Mutations in a minibinder against a Jeotgalibacillus L,D-transpeptidase domain protein

The target is an L,D-transpeptidase catalytic domain-containing protein from Jeotgalibacillus, and the binder is a 65-residue design with three helices.

Target sequence: MTLWIDVSVPKRELTLYDASEVIKRYPIAVGKMLTPTPRGNYMIVNKEENPGGPYGDMWMGLSKPHYGIHGTDNPASIGTEASQGCIRMYNEDAVELAYTVPLGTNVYIHN

Starting binder: MSAWDRLWEKQFKIMEENEGKPLEVILQKAYKEQMKVPEEELPDTPENLRKHEEFWRRVREENGL

Predicted starting complex, target first:
């Protein structure tokens, strides 16, 4: 089992893979044009349950300093380019993802 | 020496000092260090991105990821 995460910024979609197999796709919000979500290869290096406020029910910190995948207190923003650069998910999706993937899971963010 | 260079020195030292410990210990310590540095001190120059990728690549390799 080789879990990894693909993030398509233009599609505003996060895909959980096991090797080459799609396990699940999630709609996400990404960064605005002036505060873009950083493209690159990162990994999940931190998890914080119930961080609260704009981060909702789950925070997953990335190896890119100050960036993460997290829940939201504004679910209407999911599917849009509304964030300051982090990846937003519905709270239940962020919780599910965080309990599915271990620390060290690769995250590939691309155009 | 830039803030990125100082961060990477600390992160490599963490990896060396915690060799053999559970991966979570290394990741938690490295994460705490990166979050101490303000984002504006961590610009995305090509050199900085290369060094960032090198550290995390080594973490993967040395921990079987």
């Amino acid at each position: 089992m080789t879990l990894w995460i693909d993030v398509s910024v233009p599609k505003r979609e996060l895909t959980l893979y096991d090797a080459s197999e799609v396990i699940k796709r999630y709609p996400i919000a990404v960064g605005k044009m002036l505060t873009p979500t950083p493209r690159g290869n990162y990994m999940i290096v931190n998890k914080e349950e119930n961080p609260g406020g704009p981060y909702g029910d789950m925070w997953m910190g990335l190896s890119k300093p100050h960036y993460g995948i997290h829940g939201t207190d504004n679910p209407a923003s999911i599917g849009t380019e509304a964030s300051q650069g982090c990846i937003r998910m519905y709270n239940e999706d962020a919780v599910e993802l965080a309990y599915t993937v271990p620390l060290g899971t690769n995250v590939y963010i691309h155009n | 020496m830039s803030a990125w260079d100082r961060l990477w020195e600390k992160q490599f030292k963490i990896m060396e000092e915690n060799e053999g410990k559970p991966l979570e210990v290394i990741l938690q310590k490295a994460y705490k260090e990166q979050m101490k540095v303000p984002e504006e001190e961590l610009p995305d120059t090509p050199e900085n991105l290369r060094k960032h990728e090198e550290f995390w690549r080594r973490v993967r390799e040395e921990n079987g990821l």

The site combines strand residues of the target, including Met43, Val45 and Trp59, with its loop from Ser63 to Tyr67 and a second loop carrying Leu103. All structures and binding effects are computed, not measured. Each mutant is compared with the baseline, the best design so far, initially the starting binder.

D44S+L49V changes binder loop residue Asp44, which forms a salt bridge with target Lys64, and Leu49 in helix 3, which only grazes that lysine. The pair leaves the predicted hold on the target far looser. No reliable pose emerges. Losing the charge pair is a plausible cause, but the two mutations are not separated.

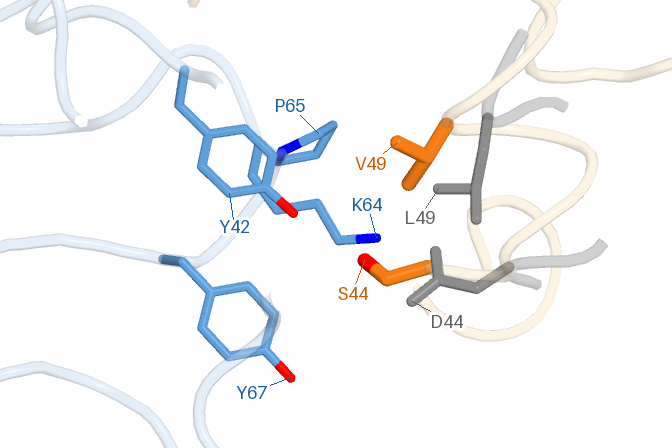
D44S+L49V overlaid on the baseline pose near target Lys64 and Pro65, with old side chains gray, new ones orange and target residues blue. These views use one predicted model apiece and draw its polar contacts as dashes; the description keeps to bonds found in a majority of the models.

Y31K+Q34L alters helix 2, where Tyr31 lies against target Val45, Asn46 and Gly61 and hydrogen-bonds to Trp59, while Gln34 touches target Pro65 and bonds to the Leu62 backbone. Next to the baseline, this mutant is predicted to bind much worse. Its placement is uncertain. Removing an aromatic ring and both hydrogen-bonding groups may contribute, though neither mutation can be blamed individually.

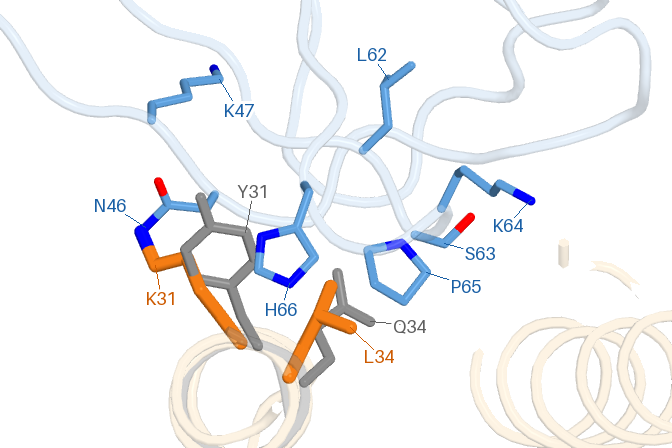
Y31K+Q34L overlaid on the baseline pose near target Asn46, Leu62 and Pro65.

V37Q replaces a loop valine whose backbone hydrogen-bonds to target His66. In the prediction, it hurts binding. No dependable complex results. Glutamine could make the same backbone bond, so the cause may lie in the shape of the loop.

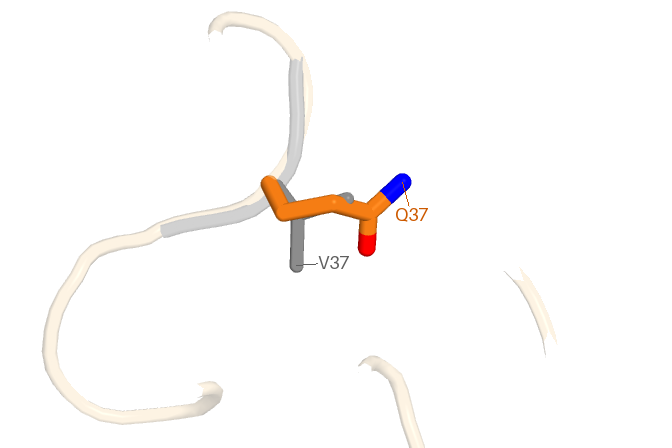
V37Q, with no target residue close enough to be drawn.

P38V changes the adjacent loop proline, which only brushes target His66. The mutant is expected to be a far weaker binder. It has no well-defined pose. Proline restricts the backbone and may position its neighbors, which both bond to that histidine.

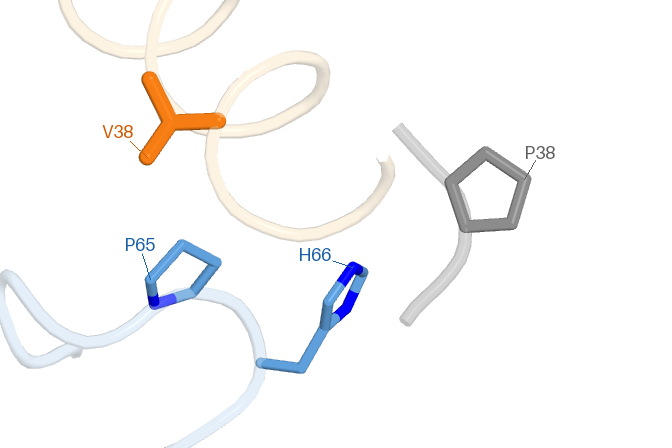
P38V overlaid on the baseline pose near target Pro65 and His66.

E24N shortens a helix 2 glutamate that rests against target Leu103. It leaves the modelled grip much looser. The binder cannot be placed reliably. Asparagine has less reach, no charge and a lower helix propensity, any of which might matter.

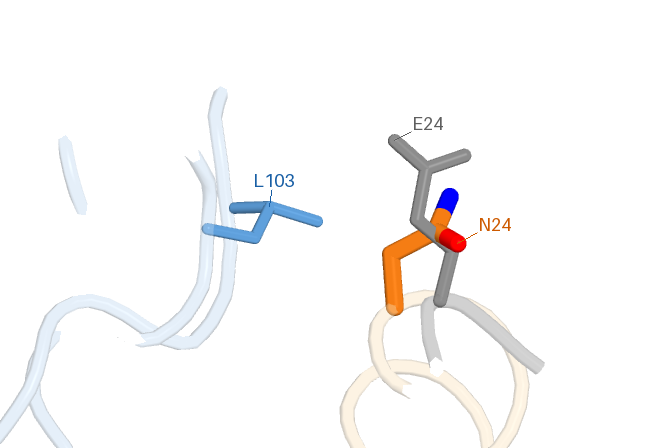
E24N overlaid on the baseline pose near target Leu103.

P38S puts a small polar residue in place of the proline at the edge of target His66. This mutant is predicted to bind far worse than the baseline. The pose is again uncertain. Serine and valine differ in polarity, so their shared result suggests that the proline ring matters.

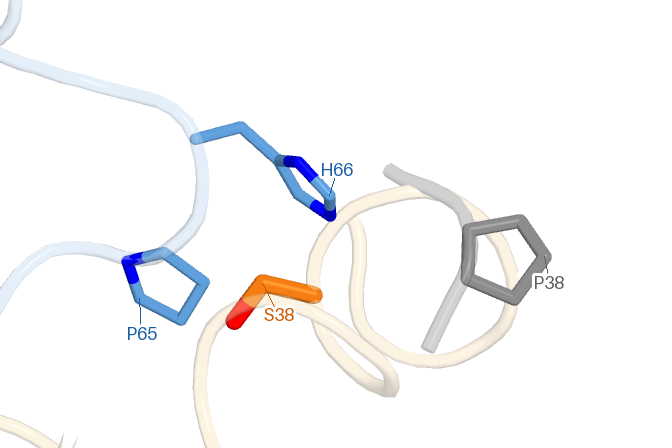
P38S overlaid on the baseline pose near target Pro65 and His66.

W56T removes the helix 3 tryptophan that covers target Met43, Val45 and Ser63 and hydrogen-bonds to the Ser63 backbone. Computed binding suffers. No trustworthy pose is found, and threonine is probably too small to cover this largely nonpolar patch.

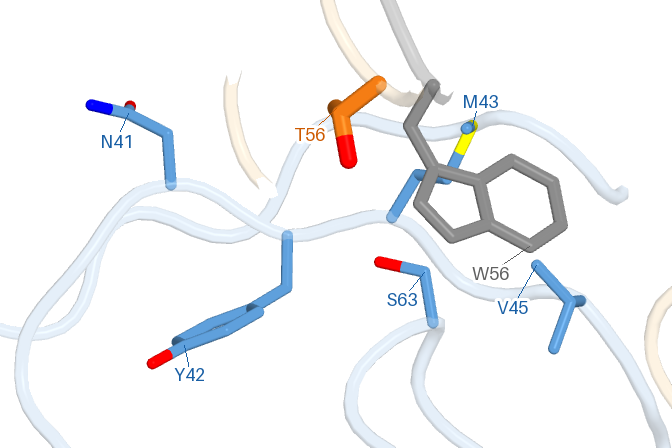
W56T near target Met43, Val45 and Ser63.

E39Q neutralizes a loop glutamate that lies against target His66, bonds to it through the binder backbone and hydrogen-bonds to target Tyr67. The mutant is predicted to be the stronger binder and becomes the baseline. Gln39 keeps all of these contacts, so they do not explain the gain. An amide of similar size may simply be cheaper to shield from water than a carboxylate.

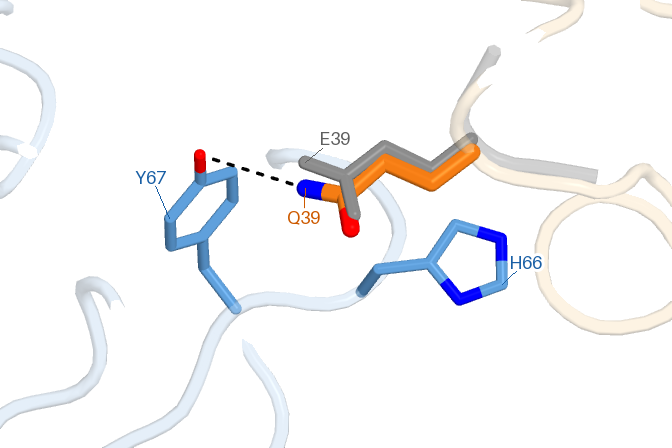
E39Q near target His66 and Tyr67.

E24Q+R60Y changes Glu24, beside target Leu103, and Arg60 in helix 3, which lies on target Met43 and hydrogen-bonds to Asn106 and the Tyr42 backbone. Together they leave the predicted hold far looser. No credible pose remains. Tyrosine is unlikely to reproduce the bonds of arginine, but the change at position 24 may also contribute.

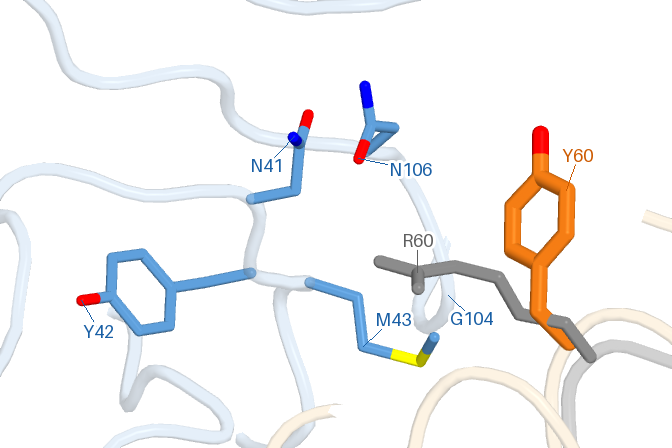
R60Y, from E24Q+R60Y, near target Tyr42, Met43 and Asn106.

P43E replaces a binder loop proline with no persistent target contact. Next to the baseline, the mutant is expected to bind much worse. Its position on the target is unresolved. The proline may brace Leu42 and Asp44, which meet target Pro65 and Lys64.

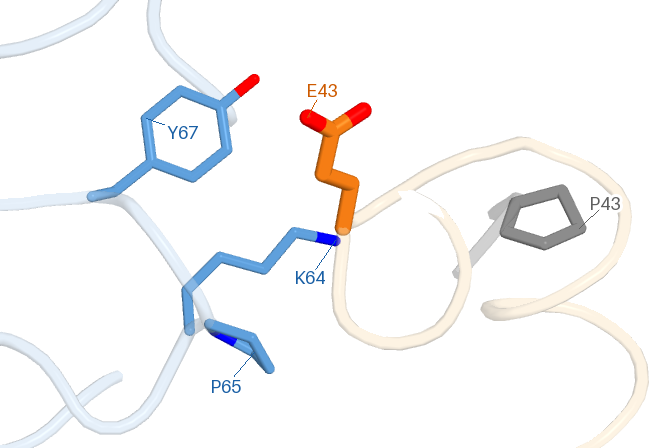
P43E overlaid on the baseline pose near target Lys64, Pro65 and Tyr67.

L27A trims a helix 2 leucine that spans target Val45 and Leu103. In the model, this hurts binding. Ala27 reaches only Val45. Binder Leu23 gains contact with target Gly104, but Trp4 leaves target Pro65, and Gln34 and Arg60 lose their bonds to the target backbone. The smaller side chain probably lets the binder shift.

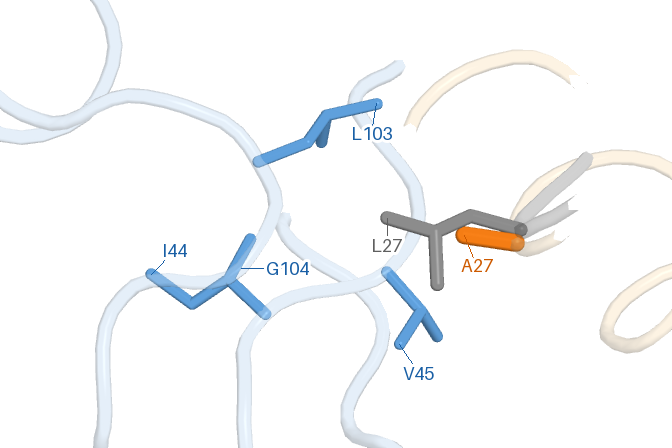
L27A near target Val45 and Leu103.

P38F introduces an aromatic ring where the loop proline skims target His66. The mutant is computed to be a far weaker binder. No convincing pose appears. Small, branched and aromatic replacements have now fared alike, consistent with a need for proline's backbone constraint.

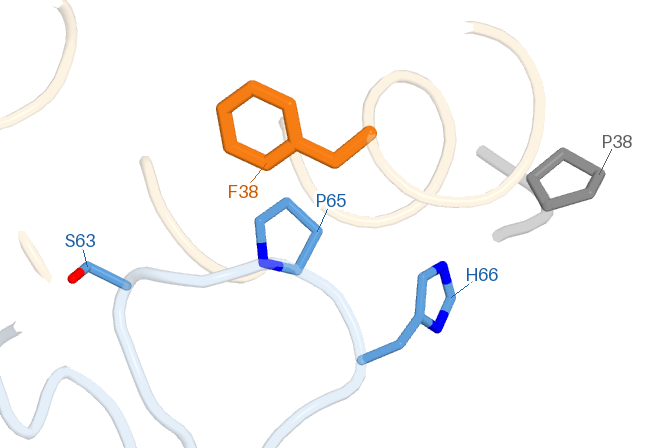
P38F overlaid on the baseline pose near target Ser63, Pro65 and His66.

Q34M+H52D changes Gln34, which touches target Pro65 and bonds to the Leu62 backbone, and His52 in helix 3, which rests on target Ser63. The pair tightens the predicted hold and is carried forward. Met34 retains the Pro65 contact without the hydrogen bond, Asp52 makes no lasting target contact, and Trp4 leaves Pro65. These losses do not explain the gain. Methionine may suit the nonpolar proline ring, but neither mutation is tested alone.

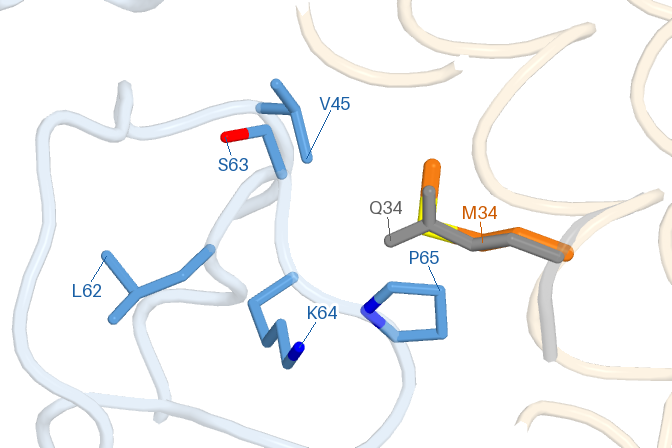
Q34M, from Q34M+H52D, near target Leu62, Ser63 and Pro65.

Q11Y replaces a helix 1 glutamine that has no regular contact with the target. The mutant is predicted to bind better and becomes the baseline. Tyr11 also stays off the target, yet binder Trp4, Met34 and Leu65 gain contacts with target Pro65, Ser63 and Gly104, respectively, while Gln39 loses its backbone bond to His66. The effect is probably indirect, perhaps through packing within the binder.

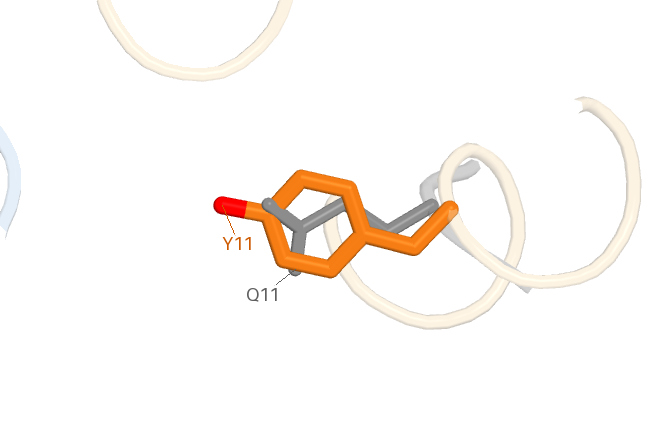
Q11Y, with no target residue close enough to be drawn.

L42F enlarges a loop leucine that sits against target Pro65. Predicted binding is badly hurt. Phe42 touches both Pro65 and His66 of the target, and Gln39 regains its backbone bond to His66. The added contacts do not account for the decline, although a rigid ring may strain the loop.

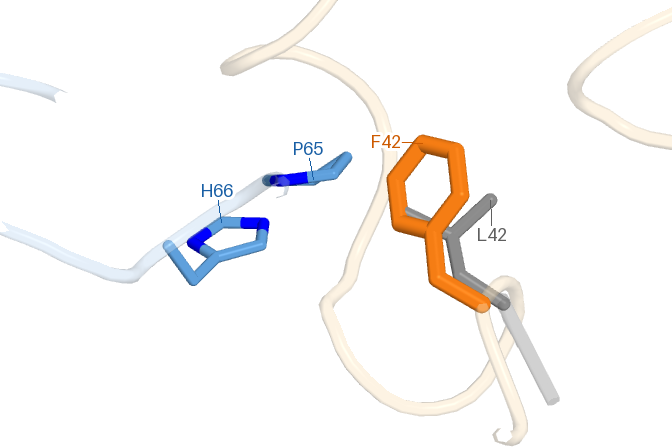
L42F near target Pro65 and His66.

R60P replaces the arginine that links helix 3 to target Tyr42, Met43 and Asn106. The mutant is expected to be a much weaker binder. It cannot be positioned with confidence. Proline lacks arginine's hydrogen-bond donors and may also distort the helix.

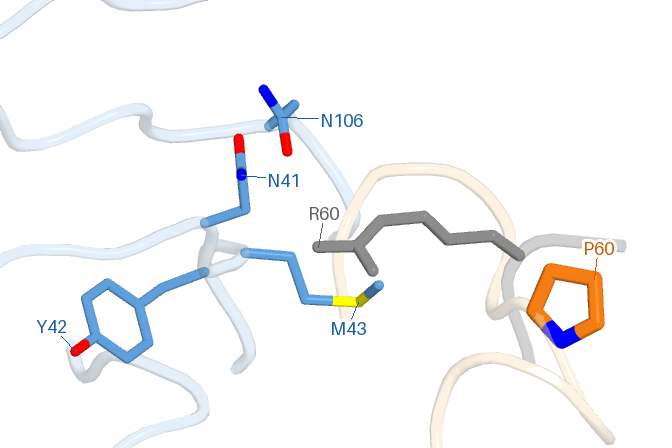
R60P overlaid on the baseline pose near target Tyr42, Met43 and Asn106.

V37W adds bulk at the loop valine whose backbone bonds to target His66. It leaves the modelled hold looser. Trp37 keeps that bond and Gln39 recovers its own, but binder Leu65 loses target Gly104. As with glutamine, the larger side chain may disturb a loop better suited to compact valine.

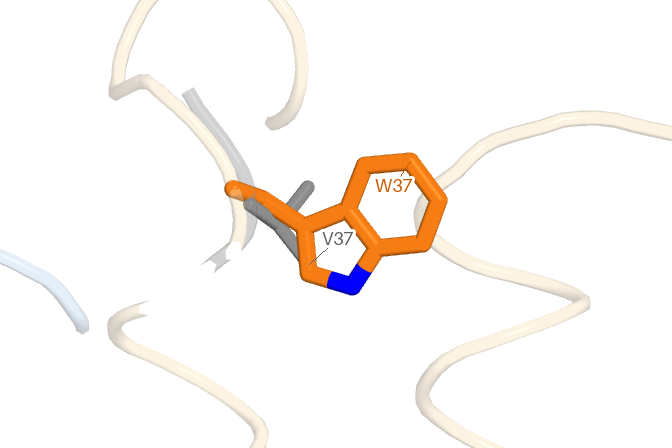
V37W, with no target residue close enough to be drawn.

W4L+L42W changes two binder residues that contact target Pro65, one in helix 1 and one in the loop. Next to the baseline, the mutant is predicted to bind far worse. Leu4 loses the contact and Trp42 keeps it. Trp56 gains a bond to the target Ser63 backbone, but Arg60 loses both its hydrogen bonds. Crowding at position 42 would agree with L42F, though W4L may share responsibility.

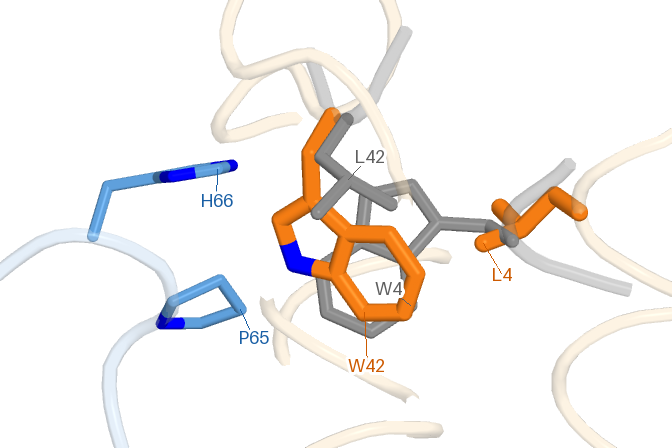
W4L+L42W near target Pro65 and His66.

R60V puts a short nonpolar residue in place of the arginine that meets target Tyr42, Met43 and Asn106. Computed binding falls sharply. Val60 still touches Met43 but makes neither hydrogen bond, and binder Met34 loses target Ser63. Nonpolar contact alone appears insufficient here, in line with the other Arg60 replacements.

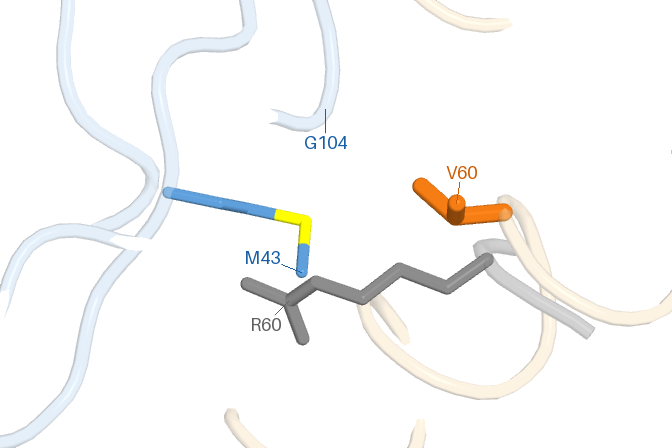
R60V near target Met43 and Gly104, with the baseline binder laid onto the new pose.

The best design overall carries Q11Y+Q34M+E39Q+H52D. It has a confidently modelled interface and is predicted to bind far better than the starting binder.

Final binder: MSAWDRLWEKYFKIMEENEGKPLEVILQKAYKEMMKVPQEELPDTPENLRKDEEFWRRVREENGL

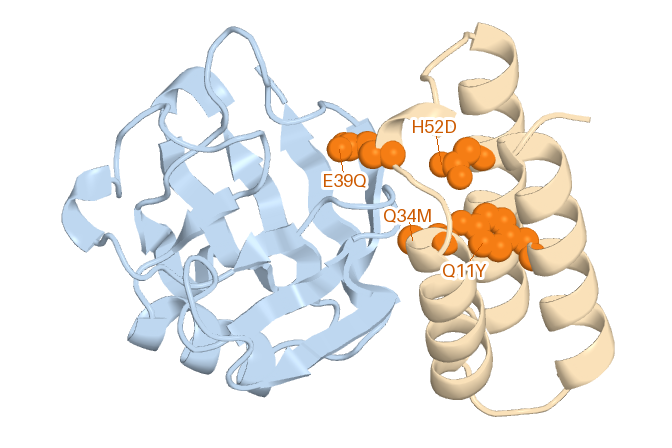
The final complex, with the target pale blue, the binder pale orange and side chains that differ from the start as orange spheres.

The predictions favor large hydrophobic side chains over target Met43, Val45 and Leu103, supplied by binder Trp56 and Leu27, with Glu24 alongside. They also favor arginine at position 60, reaching target Asn106 and the Tyr42 backbone. Binder Tyr31, bonded to target Trp59, and Asp44, paired with target Lys64, seem worth keeping, although each is changed only within a pair.

Along the target loop, the preferred binder residues are medium-sized Leu42 against Pro65 and neutral Gln39 beside His66 and Tyr67. Met34 with Asp52 is favored as a combination, and Tyr11 helps from outside the interface. The predictions argue against shrinking positions 24, 27, 56 or 60, enlarging positions 37 or 42, and replacing binder Pro38 or Pro43, which appear to matter despite little or no contact with the target.